The binder covers a surface of the bacterial PanD regulatory factor made of several β-strands, neighbouring helical stretches and the loops that join them. It is a nanobody, with residues numbered sequentially along the chain rather than by an antibody scheme. Nothing here is measured in a lab: every structure and every outcome comes from computation.

Target sequence: MDITIVQAKPVDAEDILLLQQMAYQSEALLYQDDSIPALQQTLESLRAQFTNTLLLKASLAEGRIVGSVRGHVVGNTCHVGRLIVHPNFQRRGIGSDLLNALERQFPDITRFELFTGHKSAGNLRLYRRHGYQEYRREPIHAGLTMIYLEKHQTRT

Starting nanobody: QVQLVESGGGLVQAGGSLRLSCAASGFTVDSYINYWYRQAPGKEREWVAAILPNSDRTRYADSVKGRFTISRDNAKNTVYLQMNSLKPEDTAVYYCNVADPDSFYPNERYWGQGTQVTVSA

The two are predicted to dock like this:
Amino acid sequence: MDITIVQAKPVDAEDILLLQQMAYQSEALLYQDDSIPALQQTLESLRAQFTNTLLLKASLAEGRIVGSVRGHVVGNTCHVGRLIVHPNFQRRGIGSDLLNALERQFPDITRFELFTGHKSAGNLRLYRRHGYQEYRREPIHAGLTMIYLEKHQTRT
Amino acid sequence: QVQLVESGGGLVQAGGSLRLSCAASGFTVDSYINYWYRQAPGKEREWVAAILPNSDRTRYADSVKGRFTISRDNAKNTVYLQMNSLKPEDTAVYYCNVADPDSFYPNERYWGQGTQVTVSA
């Protein structure tokens, strides 16, 4: 299976949003909550986000987008989020490849940061394998604690 | 700077009503997901209600459906929780919380200070 990872462009926004909505259905079920922020983003707001956020897409040879990730820089920190892989393409290293590709786009950043819910075991395993370490927890309610993870790097 | 200030809590007898307010500054309440949570003594915080951005779509915990109503006044940049048919088990500190659907970094959620609601038998 040949996957190409490149920077996404605004023309990709509709396909990425559809993928986002599909990929977050399992999170909504896991937490029994369809009000989660990732399911409330509009196409208009996603298109606008390209102006200050790096988006990467993972595409099959025929051009179908099956994965995406975003990075937003504030100061010396790149905030990583919306790491999504199509359900039928999971557990094939695409999430790992997207995360690696994103981090390589920011060689001068000293800190990467992300978060996920405490029940999102797959996400936690992925981030820990990539050297992310938990630095903070935020209890939201009985069913959800947000786990915040960070990775420091030396400028190269 | 995003700020949330809750008000309207107090002591009320079972069967009574209260209206909580969450006044917001630094953002438009219509653009964010607005939540109410509550925390009773000795218990973990629990979700109560949500109102979704750019819509009148609402969500409620089963324990409050039919009794509580969340609403938004965009002109006053304020979210409300109307609480009717109050029960002693509704006694808790009530918190408003907002989340930016476009954000994926630590300041995605903002909390108010909380307002106490006490329902006597």

At the outset, the binder's CDR3 lies across the target's strands around His79 and Phe115. CDR1 and CDR2 meet the target between Asp34 and Gln40, while the framework reaches its Glu138 to Ala142 stretch. Each round mutates the running best, initially this design.

Round 1 makes Leu52→Phe in CDR2, where leucine rests against the target's Ser35 and Gln40. Assuming the binder acquires this mutation, the complex is predicted to be less stable. Phenylalanine keeps both partners, but binder Pro53 leaves target Gln40, and binder Arg45 and Asp102 each lose a hydrogen bond. New contacts, including one from binder Arg57 to Gln40, do not compensate. The larger ring may nudge the binder out of place, and leucine stays.

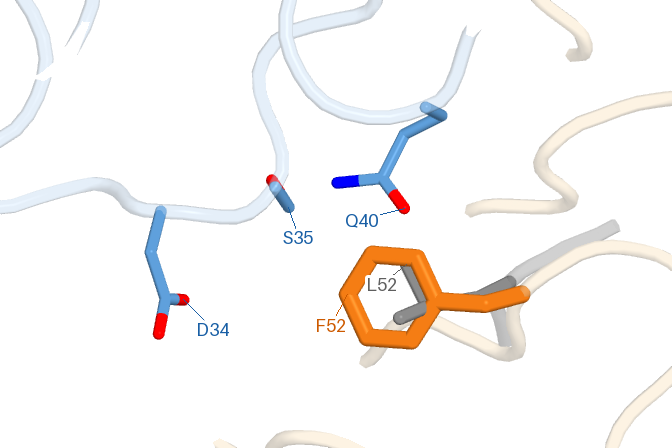
Leu52→Phe beside target Asp34, Ser35 and Gln40, with the old side chain gray, the new one orange and target residues blue. Here and below, any dashes link polar atoms that lie close in one sampled model; the text goes by what most predictions agree on, which may be fewer bonds.

Round 2 combines Asp102→Tyr, Tyr105→Ser and Pro106→Leu in CDR3. The aspartate hydrogen-bonds to the target's Gln41, Ser45 and Gln49, the tyrosine lies against its His72 and His79, and the proline meets its His79, Glu113 and Tyr148. The computed read on this trio is a probable large loss in affinity. The variant cannot be placed reliably on the target and is dropped. Lost hydrogen bonds or a looser loop could be responsible, but the three effects cannot be separated.

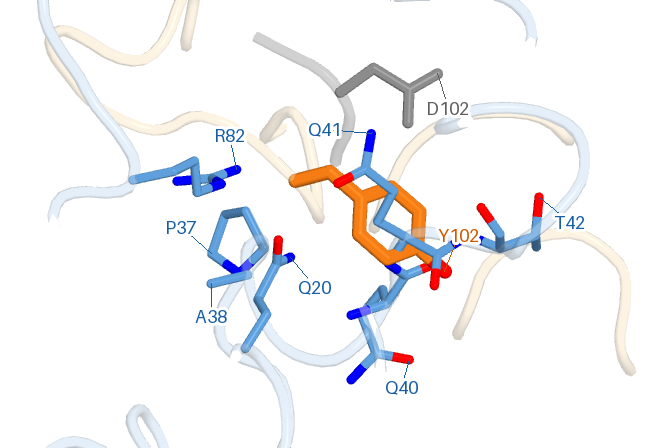
Asp102→Tyr, overlaid on the earlier design's pose, near target Gln40, Gln41 and Arg82.

Round 3 tries Ile33→Thr in CDR1, where isoleucine sits against the target's Pro37 and Gln40. After this mutation, the binder is expected to hold on far more loosely than the running best does. No dependable binding arrangement emerges. Threonine is also β-branched, but smaller and polar, so the target's proline ring probably needs the fuller hydrocarbon surface of isoleucine, which is retained.

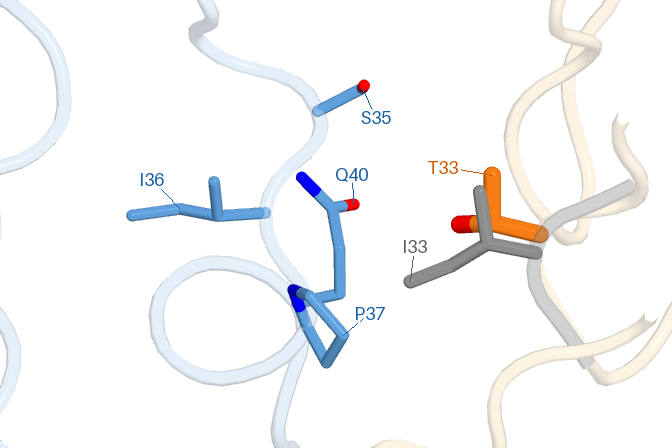
Ile33→Thr next to target Ile36, Pro37 and Gln40.

Round 4 brings together Asp102→Val, Phe104→Tyr and Arg109→Lys in CDR3. The aspartate bonds to the target's helical residues, and the arginine leans on its Ile140. The phenylalanine nestles among the target's Thr53, Arg70 to His72 and His79 to Arg82. If you make these mutations, predicted binding goes down sharply. The variant's position is uncertain, and it is set aside. Valine has no side-chain hydrogen bonds to offer, and tyrosine adds a hydroxyl in close quarters, though neither is tested alone.

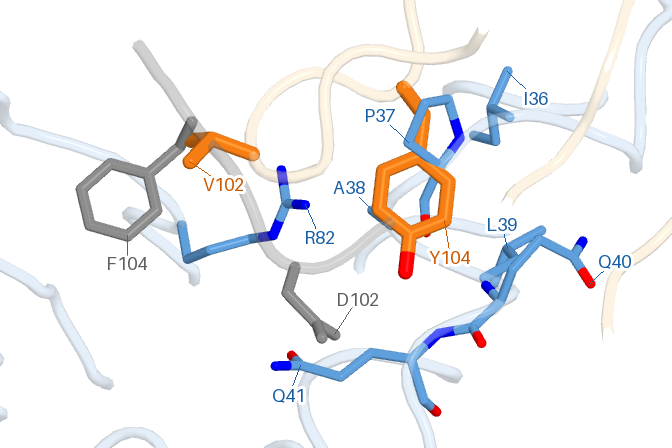
Phe104→Tyr and Asp102→Val, overlaid on the earlier design's pose, with target Pro37, Gln41 and Arg82.

Round 5 makes Phe104→Pro, Pro106→Gly and Arg109→Tyr. The original CDR3 residues respectively fill the pocket by the target's Val80 and Gly81, touch its Tyr148 and cover its Ile140. This variant's modelled binding is far weaker than that of the running best. No trustworthy complex results. Removing the aromatic ring while relocating a proline plausibly both empties the pocket and reshapes the loop, and none of the changes is kept.

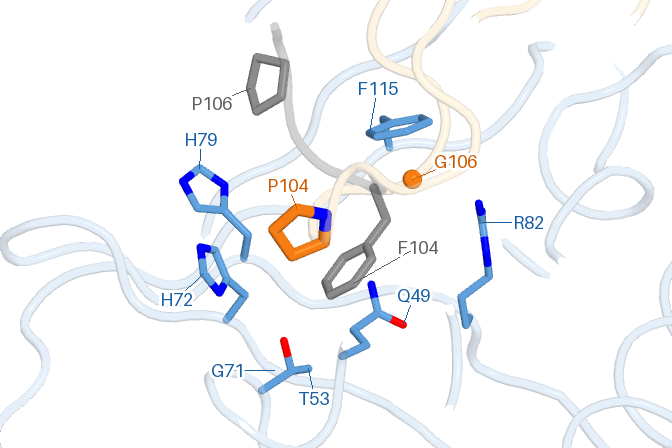
Phe104→Pro and Pro106→Gly, overlaid on the earlier design's pose, near target His79, Arg82 and Phe115.

Round 6 tests Pro101→Tyr, Pro106→Tyr and Glu108→Met in CDR3. Binder Pro101 contacts the target's Pro37 and Gln40, and its backbone bonds to target Arg82. Binder Pro106 lies by the target's His79, and binder Glu108 against its Phe115. With this set, the binder ends up binding much worse in the prediction. It has no well-defined placement and is discarded. Replacing two prolines with bulky rings may disrupt the loop's shape, which leaves the effect of methionine unknown.

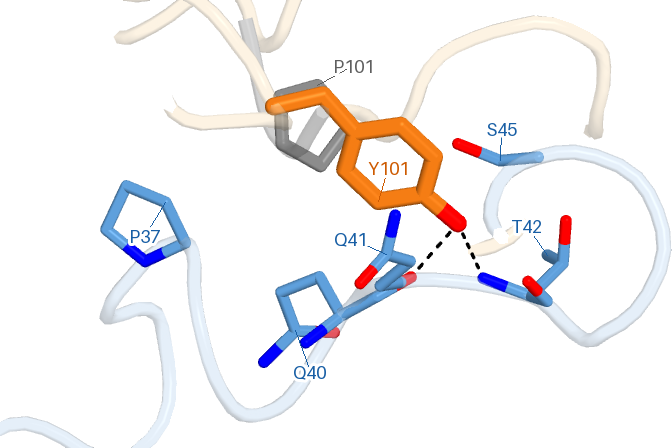
Pro101→Tyr near target Pro37, Gln40 and Gln41.

Round 7 introduces Asp100→Asn, Tyr105→Asn and Glu108→Leu in CDR3. The aspartate only grazes the target's Pro37, the tyrosine spans its His72 and His79, and the glutamate lies on its Phe115. Assuming the binder acquires all three, the complex is predicted to be more stable, and this variant becomes the running best.

Binder Asn100 still just brushes Pro37, Asn105 keeps only His79, and Leu108 stays on Phe115. Binder Phe104 trades target Thr53 for Phe115, while binder Asp102 and Ser103 lose hydrogen bonds to target Gln41 and Arg82 respectively. Leucine should suit an aromatic neighbour better than a carboxylate does, and shedding two negative charges may help, but the gain belongs to the set as a whole.

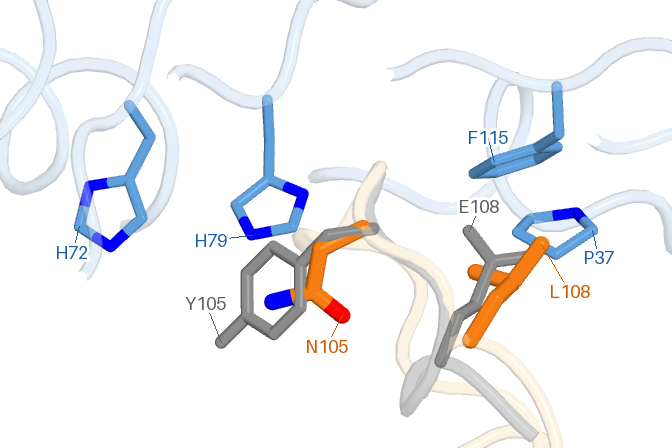
Tyr105→Asn and Glu108→Leu with target Pro37, His72, His79 and Phe115.

Round 8 reverses a CDR3 charge with Arg109→Glu, where arginine lies along the target's Ile140. The computed verdict is a probable steep loss in affinity. Glutamate forms a salt bridge with target Arg136, but the Ile140 contact disappears and binder Glu44 leaves target Ala142. An exposed ion pair apparently cannot replace what arginine provides, so arginine stays.

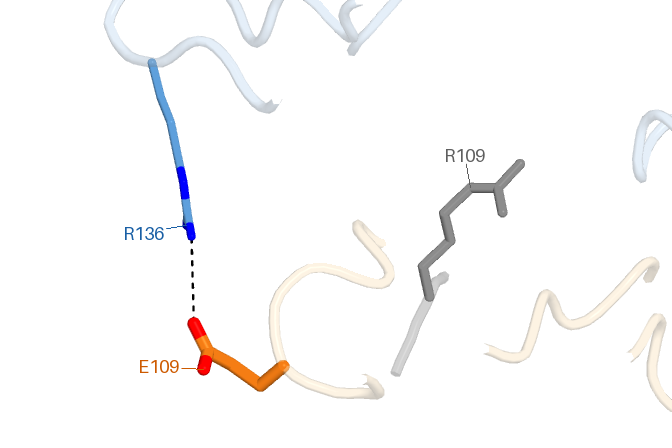
Arg109→Glu with target Arg136, the old binder overlaid on the new pose.

Round 9 makes Pro101→Tyr alone, at the CDR3 residue that meets the target's Pro37, Gln40 and Arg82. Afterward, the binder is expected to grip far more loosely than the running best does. The complex cannot be modelled with confidence, and proline is retained. Its compact ring probably fits the space and orients the backbone toward Arg82. This mutation could by itself account for round 6.

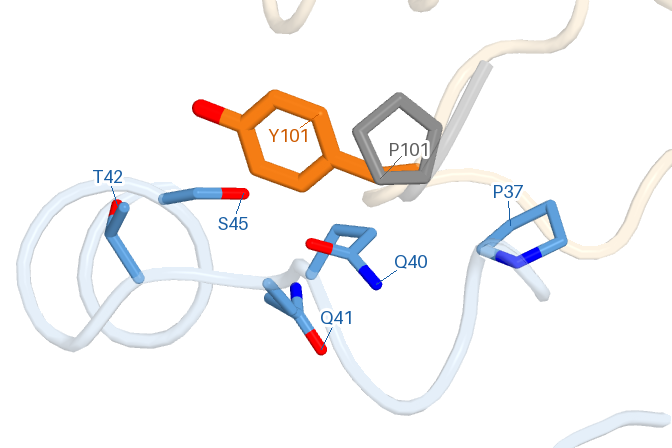
Pro101→Tyr with target Pro37, Gln40, Thr42 and Ser45.

Round 10 tries Asn105→Ser in CDR3, where asparagine touches the target's His79. If you make this mutation, predicted binding goes up, and the variant takes over as the running best. Serine keeps the His79 contact. Binder Ser103 regains its backbone hydrogen bond to target Arg82, and binder Phe104 returns to target Thr53 while leaving Phe115. A smaller side chain seems to let its neighbours settle. Serine also appears in round 2, which suggests that the loss there comes from the accompanying mutations.

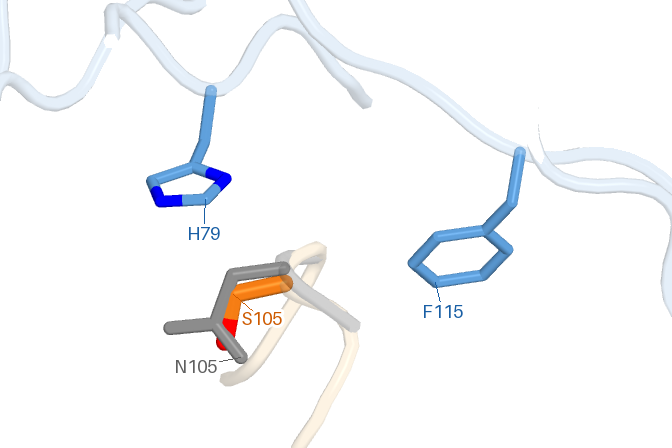
Asn105→Ser beside target His79 and Phe115.

Round 11 makes Phe104→Trp, at the CDR3 ring enclosed by the target's Thr53, Arg70, His72, His79, Val80 and Gly81. This variant's computed binding is weaker than that of the running best. Tryptophan leaves His72, reaches target Gln49, Arg82 and Phe115, and hydrogen-bonds to the His79 backbone. However, binder Ser103, Ser105 and Pro106 lose their hold on target Arg82, His79 and Tyr148 respectively. The larger ring probably makes its contacts at its neighbours' expense, so phenylalanine remains.

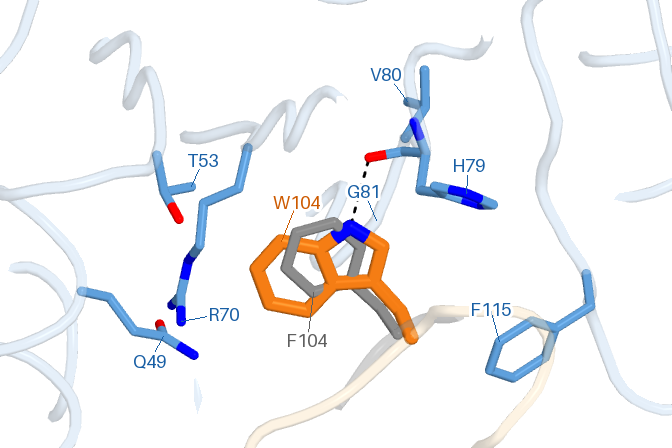
Phe104→Trp among target Thr53, Arg70, His79, Val80 and Gly81.

Round 12 combines Phe104→Trp, Ser105→Tyr and Leu108→Gly. The phenylalanine occupies its pocket, the serine touches target His79, and the leucine now bridges target Pro37 and Phe115. With these mutations, the binder ends up with much worse predicted binding. Tryptophan loses target His79 and Val80, tyrosine reaches target His72 as well as His79, and glycine makes no lasting contact. The binder's Ser103 bond to target Arg82 also goes. Crowding at the loop tip and a gap at 108 may both contribute, and the set is dropped.

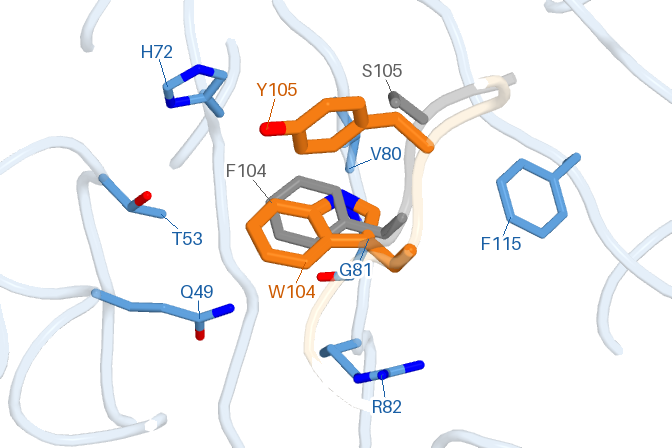
Phe104→Trp and Ser105→Tyr near target Thr53, His72 and Arg82.

Round 13 tests Pro53→Ala in CDR2, where proline rests on the target's Gln40. Assuming the binder acquires alanine, the complex is predicted to be about as stable as before. Alanine only skims Gln40, suggesting that this contact contributes little. The running best keeps its proline.

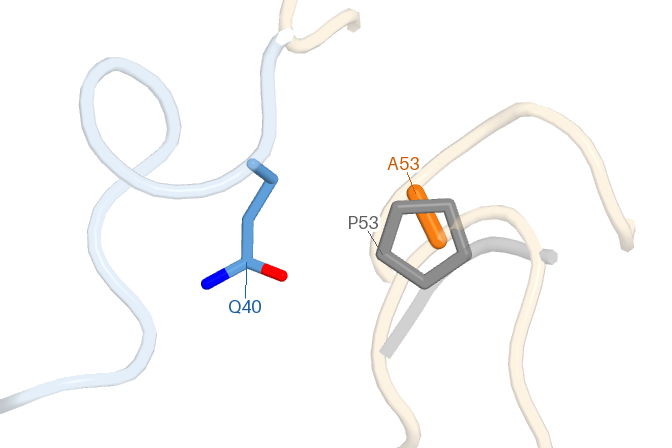
Pro53→Ala beside target Gln40.

Round 14 applies Arg109→Glu to the present running best, whose arginine still lies on the target's Ile140. The modelled result is probably a large loss in affinity. This time glutamate finds no steady partner. Binder Ser105 and Pro106 also leave target His79, and binder Leu108 leaves target Pro37. Arginine is kept, as its long chain may support the loop against Ile140, and its charge may suit the nearby target Glu138.

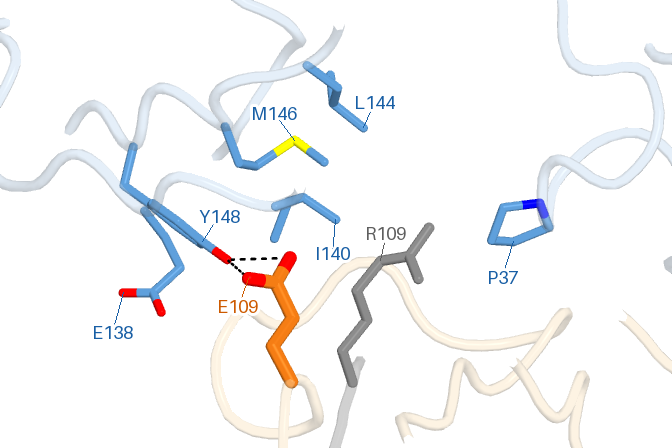
Arg109→Glu near target Glu138, Ile140 and Leu144.

Round 15 makes Pro53→Asp in CDR2 with Ser103→Arg and Pro106→Ala in CDR3. The original residues respectively touch target Gln40, bond through the backbone to target Arg82, and meet target His79, Glu113 and Tyr148. After these mutations, the binder is expected to hold on more loosely than the running best does. Aspartate has no consistent partner, and arginine hardly reaches Arg82. Alanine loses His79, keeps Tyr148 and forms a backbone hydrogen bond to Glu113. Placing two arginines together may be unfavourable, but no single cause is established, and the set is not kept.

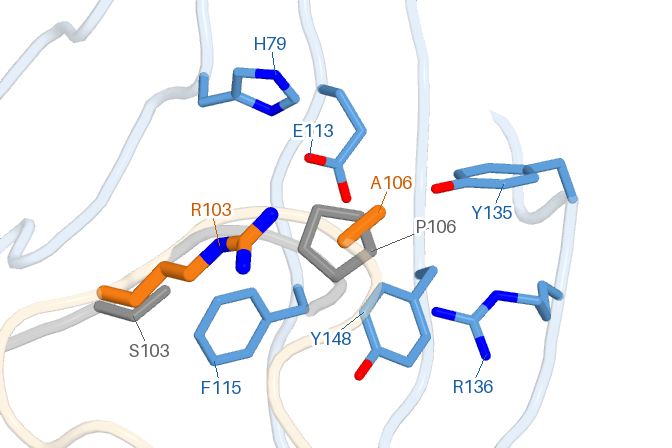
Pro106→Ala and Ser103→Arg with target His79, Glu113, Phe115 and Tyr148.

Round 16 rewrites the CDR3 tip with Phe104→Pro, Ser105→Phe and Pro106→Gly. The original residues fill the pocket and surround the target's His79. If you make these mutations, computed binding falls a long way. Proline merely grazes the pocket, phenylalanine lies on target His72 and His79, and glycine just brushes target Phe115. Binder Leu108 loses both its partners. A ring moved one position along seems unable to stand in for the one in the pocket, and the variant is dropped.

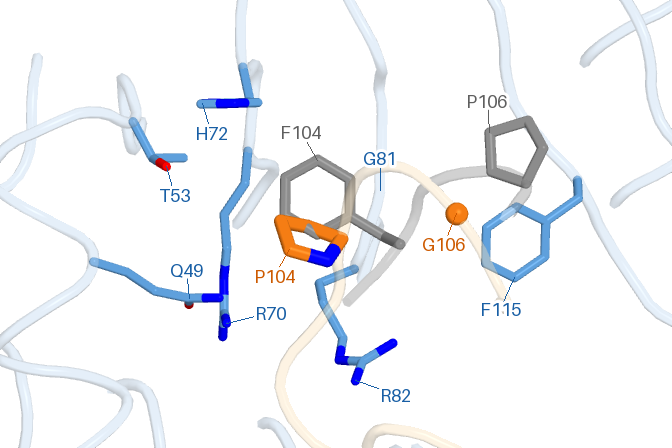
Phe104→Pro and Pro106→Gly near target Arg70, His72, Gly81 and Phe115.

Round 17 tries Tyr35→Pro in CDR1, where tyrosine hydrogen-bonds to the backbone of the target's Ser35. This variant's predicted binding is far weaker than that of the running best. No credible docking arrangement appears, so tyrosine stays. Proline cannot supply that bond and may also distort the nanobody's own strand.

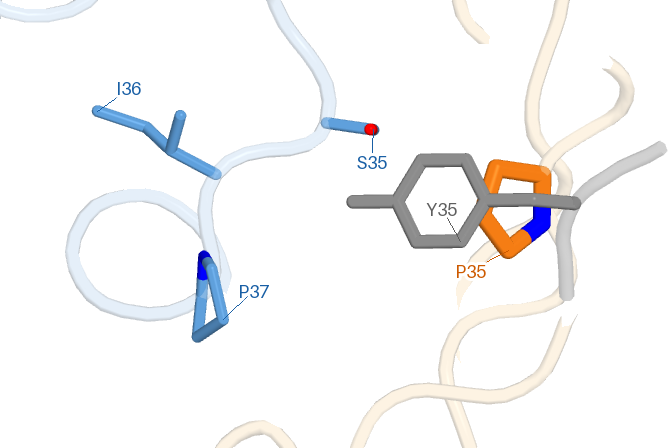
Tyr35→Pro next to target Ser35, Ile36 and Pro37.

Round 18 combines Ala99→Ser, Asp102→Leu and Ser105→Tyr in CDR3. The alanine lightly touches the target's Pro37, the aspartate bonds to its Ser45 and Gln49, and the serine meets its His79. As for this combination, the binder ends up binding much worse in the model. Its placement is unresolved, and the running best stands. Every set that replaces Asp102 fares this way, hinting that its polar side chain matters, although it is never changed alone.

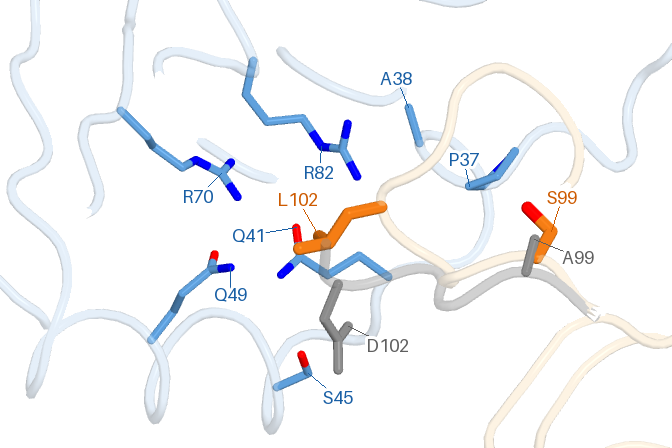
Asp102→Leu and Ala99→Ser, overlaid on the earlier design's pose, near target Pro37, Ser45 and Gln49.

The best design overall comes from round 10 and carries Asp100→Asn, Tyr105→Ser and Glu108→Leu relative to the start. Its interface is confidently modelled, and its predicted binding is far better than that of the starting nanobody.

Final nanobody: QVQLVESGGGLVQAGGSLRLSCAASGFTVDSYINYWYRQAPGKEREWVAAILPNSDRTRYADSVKGRFTISRDNAKNTVYLQMNSLKPEDTAVYYCNVANPDSFSPNLRYWGQGTQVTVSA

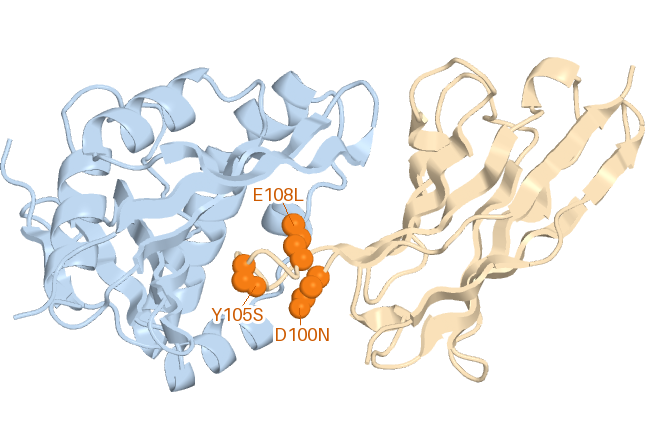
The whole final complex, with the target pale blue, the binder pale orange and side chains that differ from the start as orange spheres.

Against this target, the predictions favor a CDR3 with phenylalanine at 104 in the pocket by the target's Val80 and Gly81, and a small serine at 105 beside its His79. They favor a compact proline at binder position 101, hydrophobic Ile33 against target Pro37, the Tyr35 hydrogen bond to the target backbone, and a long, positive Arg109 over target Ile140. Leucine is preferred to phenylalanine at binder position 52, while 53 tolerates alanine.

Support for the binder's polar Asp102, rigid Pro106, neutral Asn100 and nonpolar Leu108 comes only from combined mutations and is less certain. The predictions argue against extra bulk at binder positions 52, 101 and 104, threonine at 33, proline at 35 and glutamate at 109. A new hydrogen bond or salt bridge is not enough when it displaces the contacts around it.